Scientist: The target is a CARDB domain-containing protein, with this sequence: MGFICKQSNPSATTLTTLYTVPAVTETVVSTFTVCNRSATPTSFRIAIRPAGAAISNEHYLYYDVAIAGNDTFAATIGATLSTTDVVSVYATLATLTFQLFGQENAT

The starting nanobody, numbered sequentially, is: QVQLVESGGGLVQAGGSLRLSCAASGSTISDNDMGWYRQAPGKQRELVAAIRSDGMIKYADSVKGRFTLSRDNAKNTVYLQMNSLKPEDTAVYYCNVIKYTLYWGQGTQVTVSS

Structure prediction before any mutation:
């Protein structure tokens, strides 16, 4: 049980794991942020893959969402995740930092 | 990239025993969260036994006292010792590991005849 912060700087066009819910654990994600560290506009995706299932369209919370140069996207959504669920992120350019904030509880 | 291969499944009479192995290759998994799950036809996959990185082991109520999870770090392998098997234990058994992301094995069939 504890508060968590997970971070990732994915390579361009590469679906990348940000966070995997540990064994025997449930997680509430309070907030996602995406920071564009470049002046060049780009786009991002965030997906939740139940039990690590292969990526599919229904997994996306955000798909090719535009983000302006030197700007930050933030969403406080209260996503509830079960053990082995995987949060995956994708950046069109390798200029984005993703962060995930939440709390893990042992079950 | 981690690859997991389950082995040790097969046909066994009720009351018998099997030991399943989950061998990992491509990376060392000595302190990672790992688990055994099973899925019978037409049912949802369910937890059988899991070990967390902090050493906590949880068993499903239906297998407590009969199944034992163990880890051999030298062989990069996790085991599930299954004793006193019942027909209800018939399923495909899958192992997983969490190392950065989630990896699943392909599964091994366990069939328990009455």
């Amino acid at each position: 049980m504890g508060f968590i912060c997970k971070q990732s700087n994915p390579s361009a066009t590469t679906l990348t794991t940000l966070y995997t819910v540990p064994a025997v654990t449930e997680t509430v994600v309070s907030t996602f942020t995406v920071c564009n560290r470049s002046a060049t506009p780009t786009s991002f995706r965030i997906a939740i893959r139940p039990a690590g299932a292969a990526i599919s369209n229904e997994h996306y919370l955000y798909y090719d969402v535009a983000i302006a140069g030197n700007d930050t996207f933030a969403a406080t959504i209260g996503a509830t995740l079960s053990t082995t669920d995987v949060v995956s992120v994708y950046a069109t350019l390798a200029t984005l930092t993703f962060q995930l904030f939440g709390q893990e509880n042992a079950t | 990239q981690v690859q997991l291969v389950e082995s040790g499944g097969g046909l066994v009479q009720a009351g018998g025993s099997l030991r399943l192995s989950c061998a990992a290759s491509g990376s060392t998994i000595s302190d990672n969260d790992m688990g055994w799950y099973r899925q019978a036809p037409g049912k949802q996959r369910e937890l059988v036994a899991a070990i967390r990185s902090d050493g906590m082991i949880k068993y499903a109520d239906s297998v407590k006292g009969r199944f034992t999870l163990s880890r051999d770090n030298a062989k990069n392998t996790v085991y599930l010792q299954m004793n006193s098997l019942k027909p209800e234990d018939t399923a495909v058994y899958y192992c997983n590991v969490i190392k950065y992301t989630l990896y699943w094995g392909q599964g091994t069939q366990v069939t328990v005849s009455s």

Colleague: All the structures and binding effects we discuss are computed predictions rather than measurements.

Scientist: What happens with R to H at position 52, in the binder's CDR2? The arginine rests against the target's A23 and V24.

Colleague: That substitution is predicted to strongly destabilize the complex. The variant has no reliable binding pose, so its contacts are unknown. Arginine's long, flexible chain may lie along this target loop in a way that a short side chain with a rigid ring cannot.

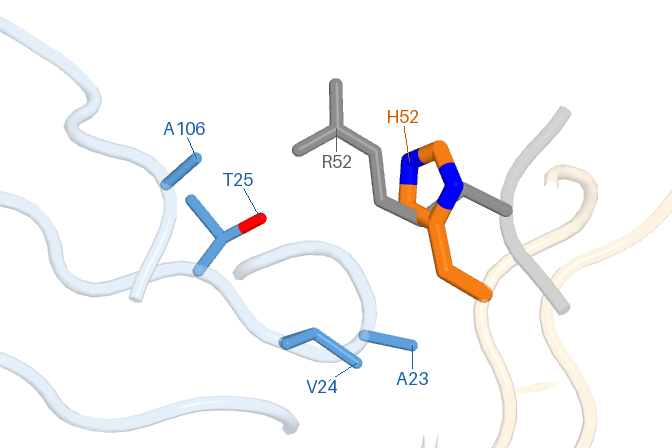
R to H at binder position 52, near target A23 and V24, with the old side chain gray, the new one orange and target residues blue. Throughout, dashed lines are the polar contacts of just the one model drawn; the description keeps to bonds found in a majority of the models.

Scientist: And R to T at position 52, replacing that same arginine beside A23 and V24?

Colleague: The prediction is again a large destabilization. Threonine still touches target V24 but no longer meets A23. Taken with histidine, this suggests that the position needs arginine's reach, though its charge could also matter. The starting design remains the parent sequence.

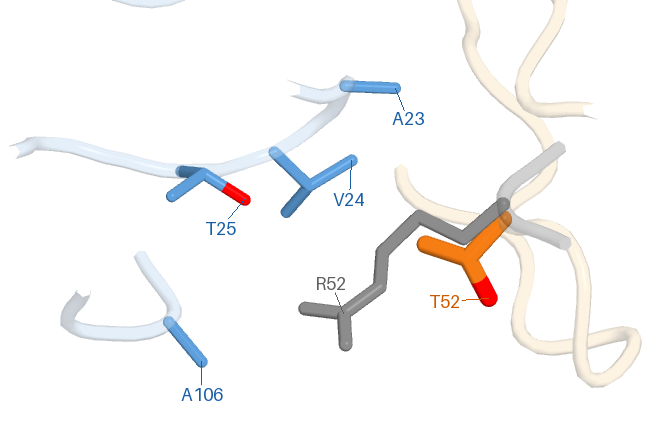
R to T at binder position 52, with target A23, V24, T25 and A106.

Scientist: In the binder's CDR3, L102 sits against target A51 and T84. What about L to K at position 102?

Colleague: Lysine is predicted to destabilize the complex severely, and no convincing pose emerges. A long, charged side chain may be hard to accommodate there, particularly with the target's positively charged R49 nearby.

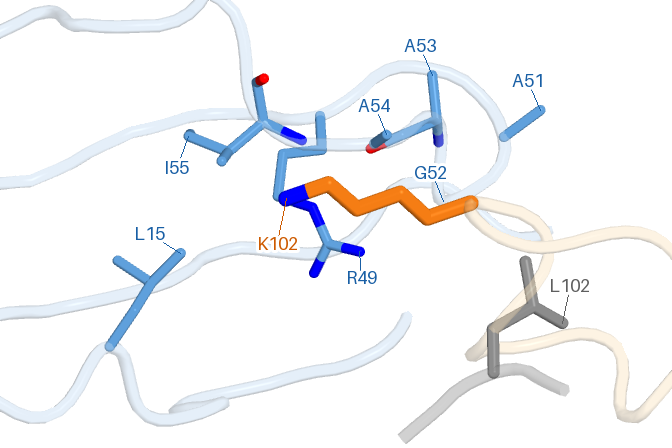
L to K at binder position 102, laid onto the parent sequence's pose, near target R49, A51 and G52.

Scientist: Also in CDR3, I98 contacts target T20 and P22. How does I to P at position 98 fare?

Colleague: The complex is predicted to be far less stable, with no dependable placement of the binder. Proline gives up much of isoleucine's outward-reaching hydrophobic surface and constrains the backbone, either of which could spoil the fit.

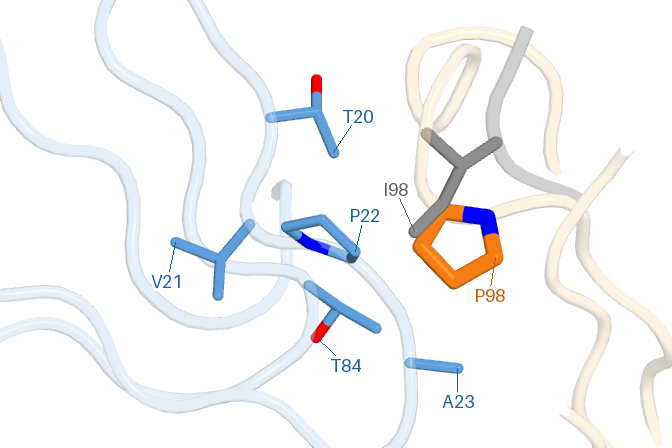
I to P at binder position 98, with target T20, V21, P22, A23 and T84.

Scientist: What about Y to G at position 100? This CDR3 tyrosine lies against target T17 and hydrogen bonds to its backbone, while its own backbone bonds to target T20.

Colleague: Glycine is predicted to stabilize the complex, and this variant becomes the parent sequence. The position's contacts with T17 disappear, but the backbone bond to T20 stays. Lost contacts don't explain a gain, though the bulky ring may have cost more to accommodate than it gave back.

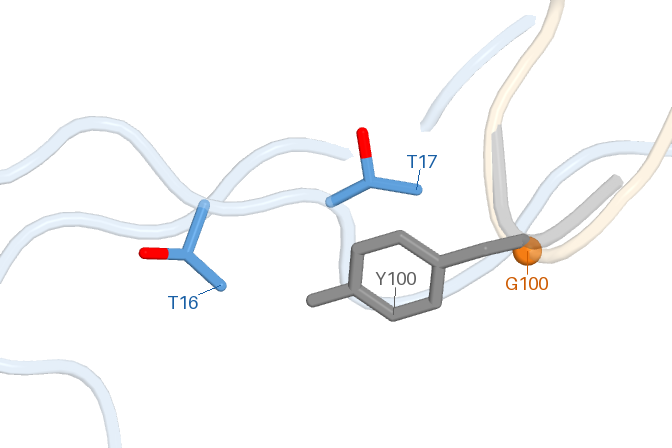
Y to G at binder position 100, beside target T16 and T17.

Scientist: Now take S to K at position 30, M to A at position 34 and T to D at position 101 together. The CDR1 residues S30 and M34 have no consistent contact with the target, while T101 in CDR3 touches and hydrogen bonds to target T17.

Colleague: Together they are predicted to stabilize the complex, so all three enter the parent sequence. K30 and A34 still make no lasting contact. D101 keeps the hydrogen bond to T17 without the packing, and the binder's L102 now meets target V86. Aspartate is a good acceptor for a threonine hydroxyl, but the gain can't be assigned to any one substitution.

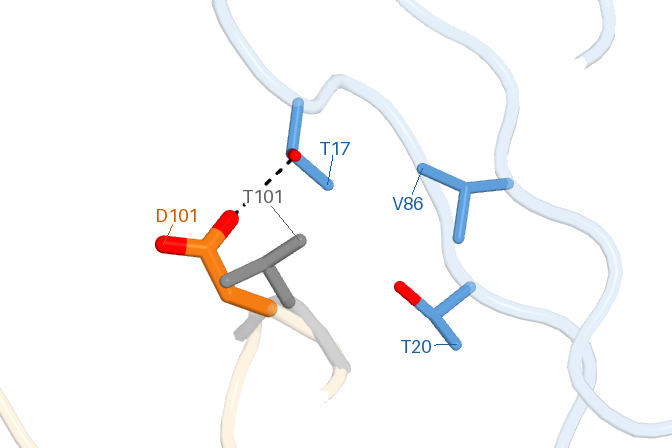
T to D at binder position 101, with target T17, T20 and V86.

Scientist: With D101 hydrogen bonded to target T17, what does D to Y at position 101 do?

Colleague: It is predicted to destabilize the complex, so aspartate stays. Tyrosine leans on T17 but doesn't hydrogen bond to it. A compact polar partner seems to suit this spot better than an aromatic surface.

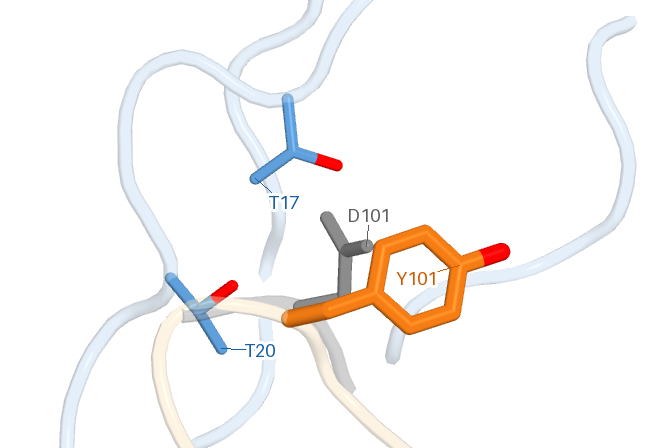
D to Y at binder position 101, near target T17 and T20.

Scientist: Back in CDR2, K58 lies against target V24 and hydrogen bonds to the backbone of target T107. What about K to L at position 58?

Colleague: A large loss of stability is predicted. Leucine keeps the V24 contact but has no polar tip to bond with T107. The binder's framework residue W104 also loses its hydrogen bond to the backbone of target A51. Lysine probably does two jobs, packing with its carbon chain and anchoring with its amino group.

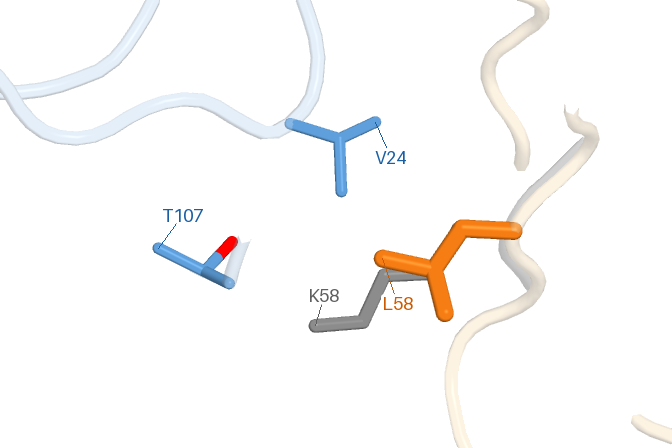
K to L at binder position 58, with target V24 and T107.

Scientist: D33, in CDR1, touches target A23 and hydrogen bonds to its backbone. How does D to E at position 33 compare?

Colleague: Even this conservative substitution is predicted to destabilize the complex. Glutamate keeps the A23 interactions and also touches target P22, so the contacts don't account for the loss. The longer, more flexible side chain may pay more to hold the same bond.

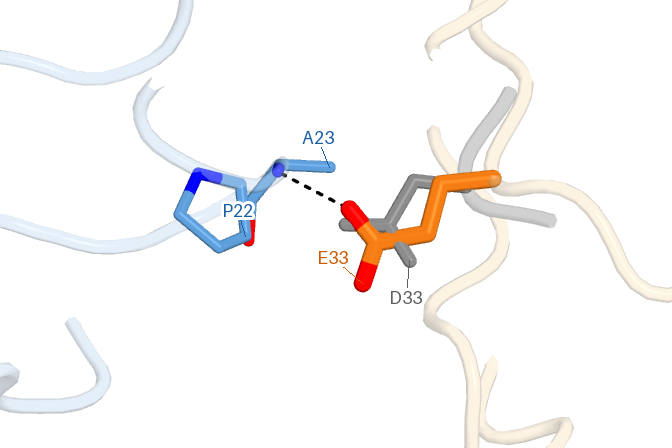
D to E at binder position 33, beside target P22 and A23.

Scientist: In the current parent sequence, L102 rests on target T84 and V86. What happens with L to A at position 102?

Colleague: Alanine is predicted to stabilize the complex and is carried forward. It keeps only the T84 contact, but its neighbors gain. The binder's I98 reaches T84, and D101 touches V86 and forms a salt bridge with target R49. Binder R52 gives up a contact with target M1. The smaller side chain plausibly lets CDR3 settle closer to the target.

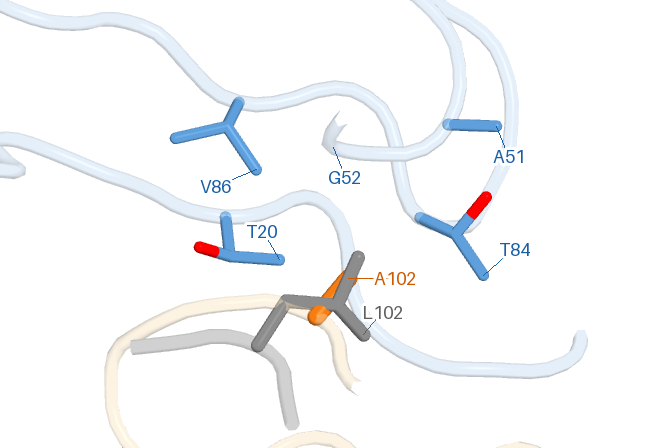
L to A at binder position 102, with target T20, A51, G52, T84 and V86.

Scientist: From that new parent sequence, where A102 touches target T84, what about A to M at position 102?

Colleague: Methionine is predicted to destabilize the complex sharply, leaving no trustworthy pose. It is flexible and uncharged, so its poor showing alongside lysine's points toward size as the problem.

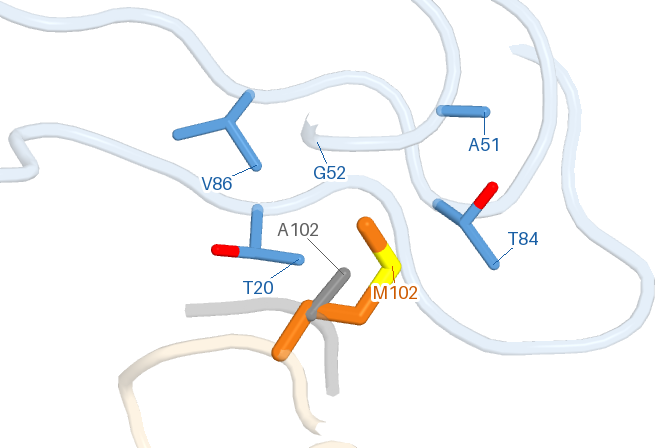
A to M at binder position 102, near target A51, T84 and V86.

Scientist: And A to H at position 102, again replacing the alanine against T84?

Colleague: Here too the predicted complex is much less stable. Histidine touches target A51 and T84 and bonds to the T84 backbone, while binder M56 gains contact with target A106, and D101 with T17. However, D101 loses its salt bridge to R49, I98 leaves P22, and K58 loses its bond to T107. The ring appears to win local contacts by shifting the binder off more valuable ones.

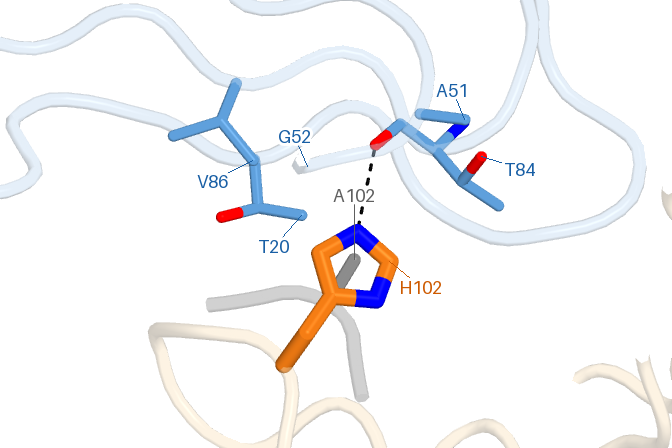
A to H at binder position 102, with target A51, G52, T84 and V86.

Scientist: The binder's I98 now contacts target T20, P22 and T84. What does I to D at position 98 give?

Colleague: It is predicted to destabilize the complex greatly, and the binder finds no well-defined pose. Aspartate would put a charge where isoleucine covers a proline ring and threonine side chains. Shedding water there without a compensating positive partner is probably costly.

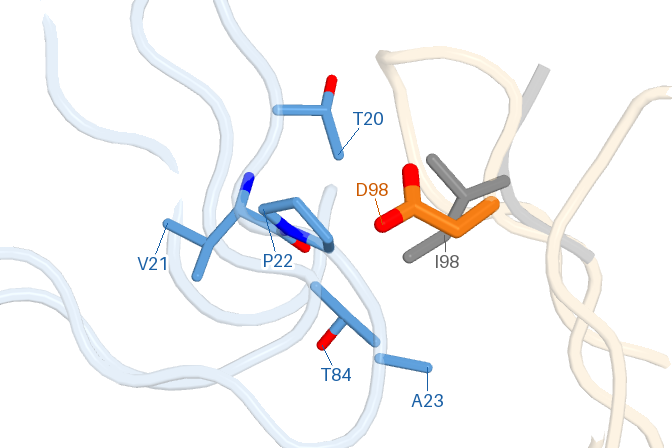
I to D at binder position 98, laid onto the parent sequence's pose, near target T20, P22 and T84.

Scientist: Consider a CDR3 variant with N to D at position 96, I to W at position 98 and G to L at position 100. N96 only grazes target T84, I98 sits against T20, P22 and T84, and G100 bonds to T20 through its backbone.

Colleague: The combination is predicted to be strongly destabilizing, with no pose solid enough to interpret. Tryptophan could crowd the space that isoleucine fills, but the new charge or the leucine could also contribute.

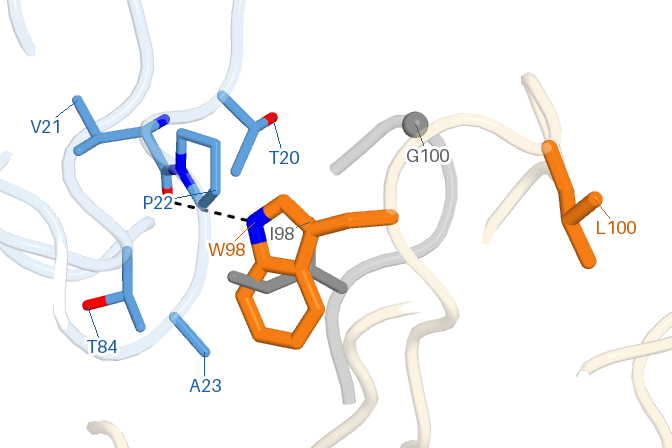
I to W at binder position 98 and G to L at position 100, with target T20, P22, A23 and T84.

Scientist: What about I to Q at position 98 alone, at that same spot among target T20, P22 and T84?

Colleague: Glutamine is predicted to destabilize the complex, though less than aspartate. It keeps those contacts and adds a hydrogen bond to the backbone of target V21, while binder R52 regains target M1. The new bond apparently doesn't repay the cost of placing a polar amide where a hydrophobic side chain sat.

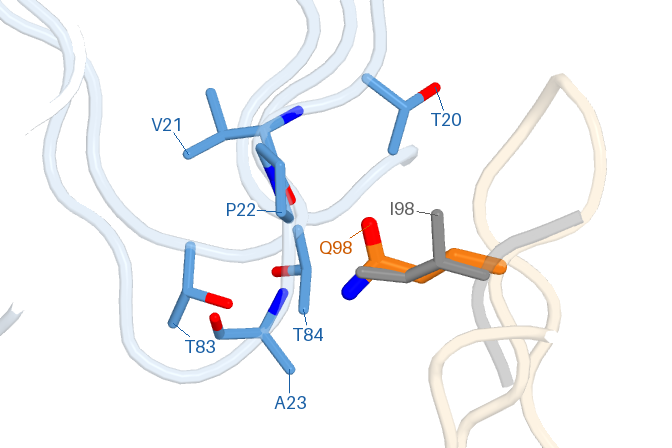
I to Q at binder position 98, with target T20, V21, P22 and T84.

Scientist: G100 meets the target through its backbone bond to T20. What happens with G to Q at position 100?

Colleague: Predicted stability is essentially unchanged, and the parent sequence keeps glycine. Glutamine preserves the backbone bond and adds no contact. So the earlier gain probably came from removing tyrosine, rather than from any special need for glycine.

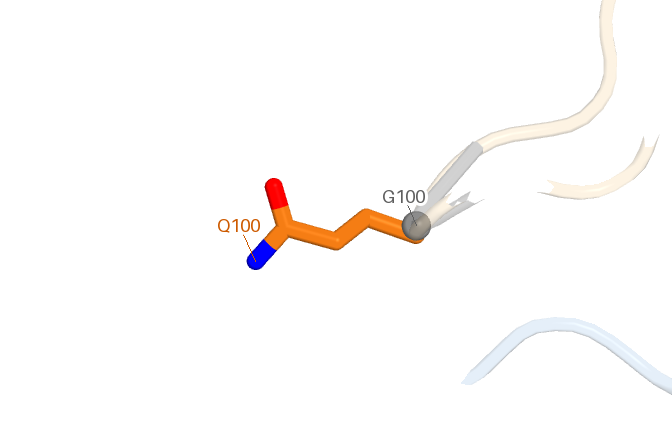
G to Q at binder position 100, with no target residue close enough to be drawn.

Scientist: Suppose G to Q at position 100 comes with D to K at position 33 and N to L at position 96. In the parent sequence, G100 bonds to target T20, D33 touches and bonds to A23, and N96 just brushes T84.

Colleague: This variant is predicted to destabilize the complex heavily. Q100 keeps the T20 bond and L96 rests on T84, but K33 has no persistent contact. Binder L47 and I98 pick up target V24 and A23, respectively, while R52 loses A23, M56 loses V24, and K58 loses its T107 bond. Since Q100 alone is neutral, suspicion falls on the other substitutions. Reversing the charge at 33 could loosen the hold on the target loop, but its effect isn't isolated.

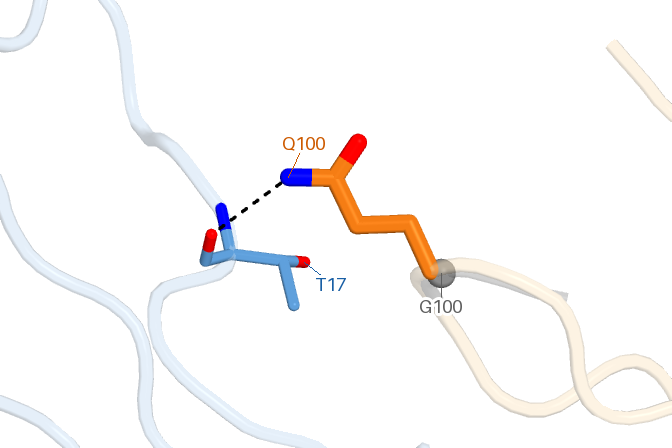
G to Q at binder position 100, near target T17.

Scientist: What about N to L at position 96, I to F at position 98 and D to H at position 101? N96 skims target T84, and I98 contacts T20, P22 and T84. D101 bonds to T17, pairs with R49 and touches V86.

Colleague: A much less stable complex is predicted, with no credible pose. Histidine removes the negative charge that pairs with R49, and phenylalanine may be too bulky, but the individual effects can't be separated.

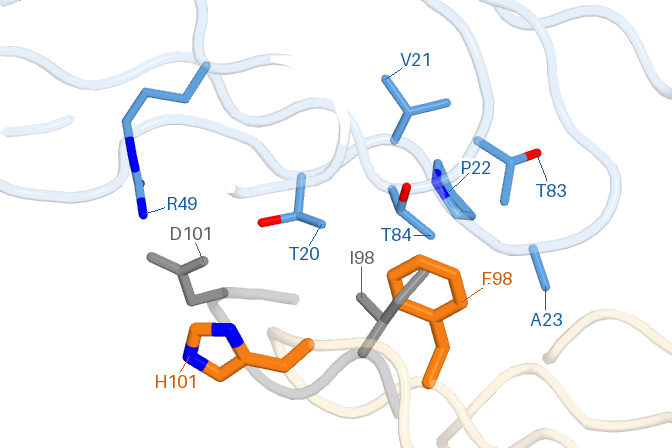
I to F at binder position 98 and D to H at position 101, with target T20, P22, R49 and T84.

Scientist: Which design comes out best overall?

Colleague: The one carrying S to K at position 30, M to A at position 34, Y to G at position 100, T to D at position 101 and L to A at position 102. It is predicted to form a far more stable complex than the starting nanobody, with a confidently modelled interface. Its sequence is: QVQLVESGGGLVQAGGSLRLSCAASGSTIKDNDAGWYRQAPGKQRELVAAIRSDGMIKYADSVKGRFTLSRDNAKNTVYLQMNSLKPEDTAVYYCNVIKGDAYWGQGTQVTVSS

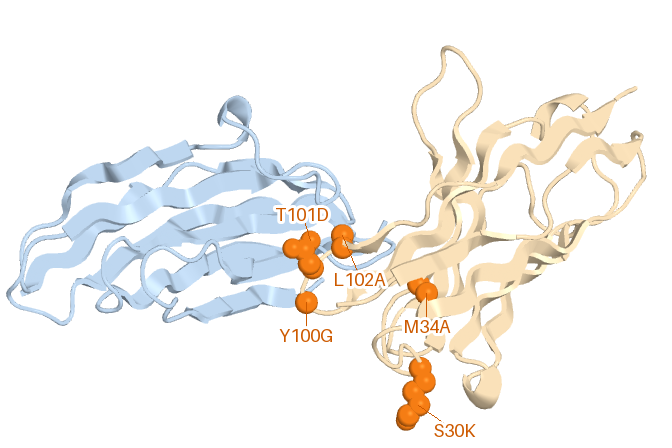
The whole final complex, with the target pale blue, the binder pale orange and side chains that differ from the start as orange spheres.

Scientist: So what does this target want from a binder?

Colleague: Around the target's A23 and V24, the predictions favor a short acidic residue at binder position 33, a long arginine at 52, and a lysine at 58 that can also bond to target T107. Binder M56 and W104 contact target V24 and A51, respectively, though neither is varied here.

In CDR3, they favor hydrophobic isoleucine at 98 against target T20, P22 and T84, and aspartate at 101 for T17 and R49. Position 100 contributes through its backbone, with glycine and glutamine about equal, and position 102 does best with a small alanine.

The predictions argue against bulk at 102, tyrosine at 100 or 101, proline or polar residues at 98, lengthening the acid at 33, and shortening the basic side chains at 52 and 58. Added contacts are a poor guide by themselves, since a substitution can gain them locally while the predicted complex as a whole weakens.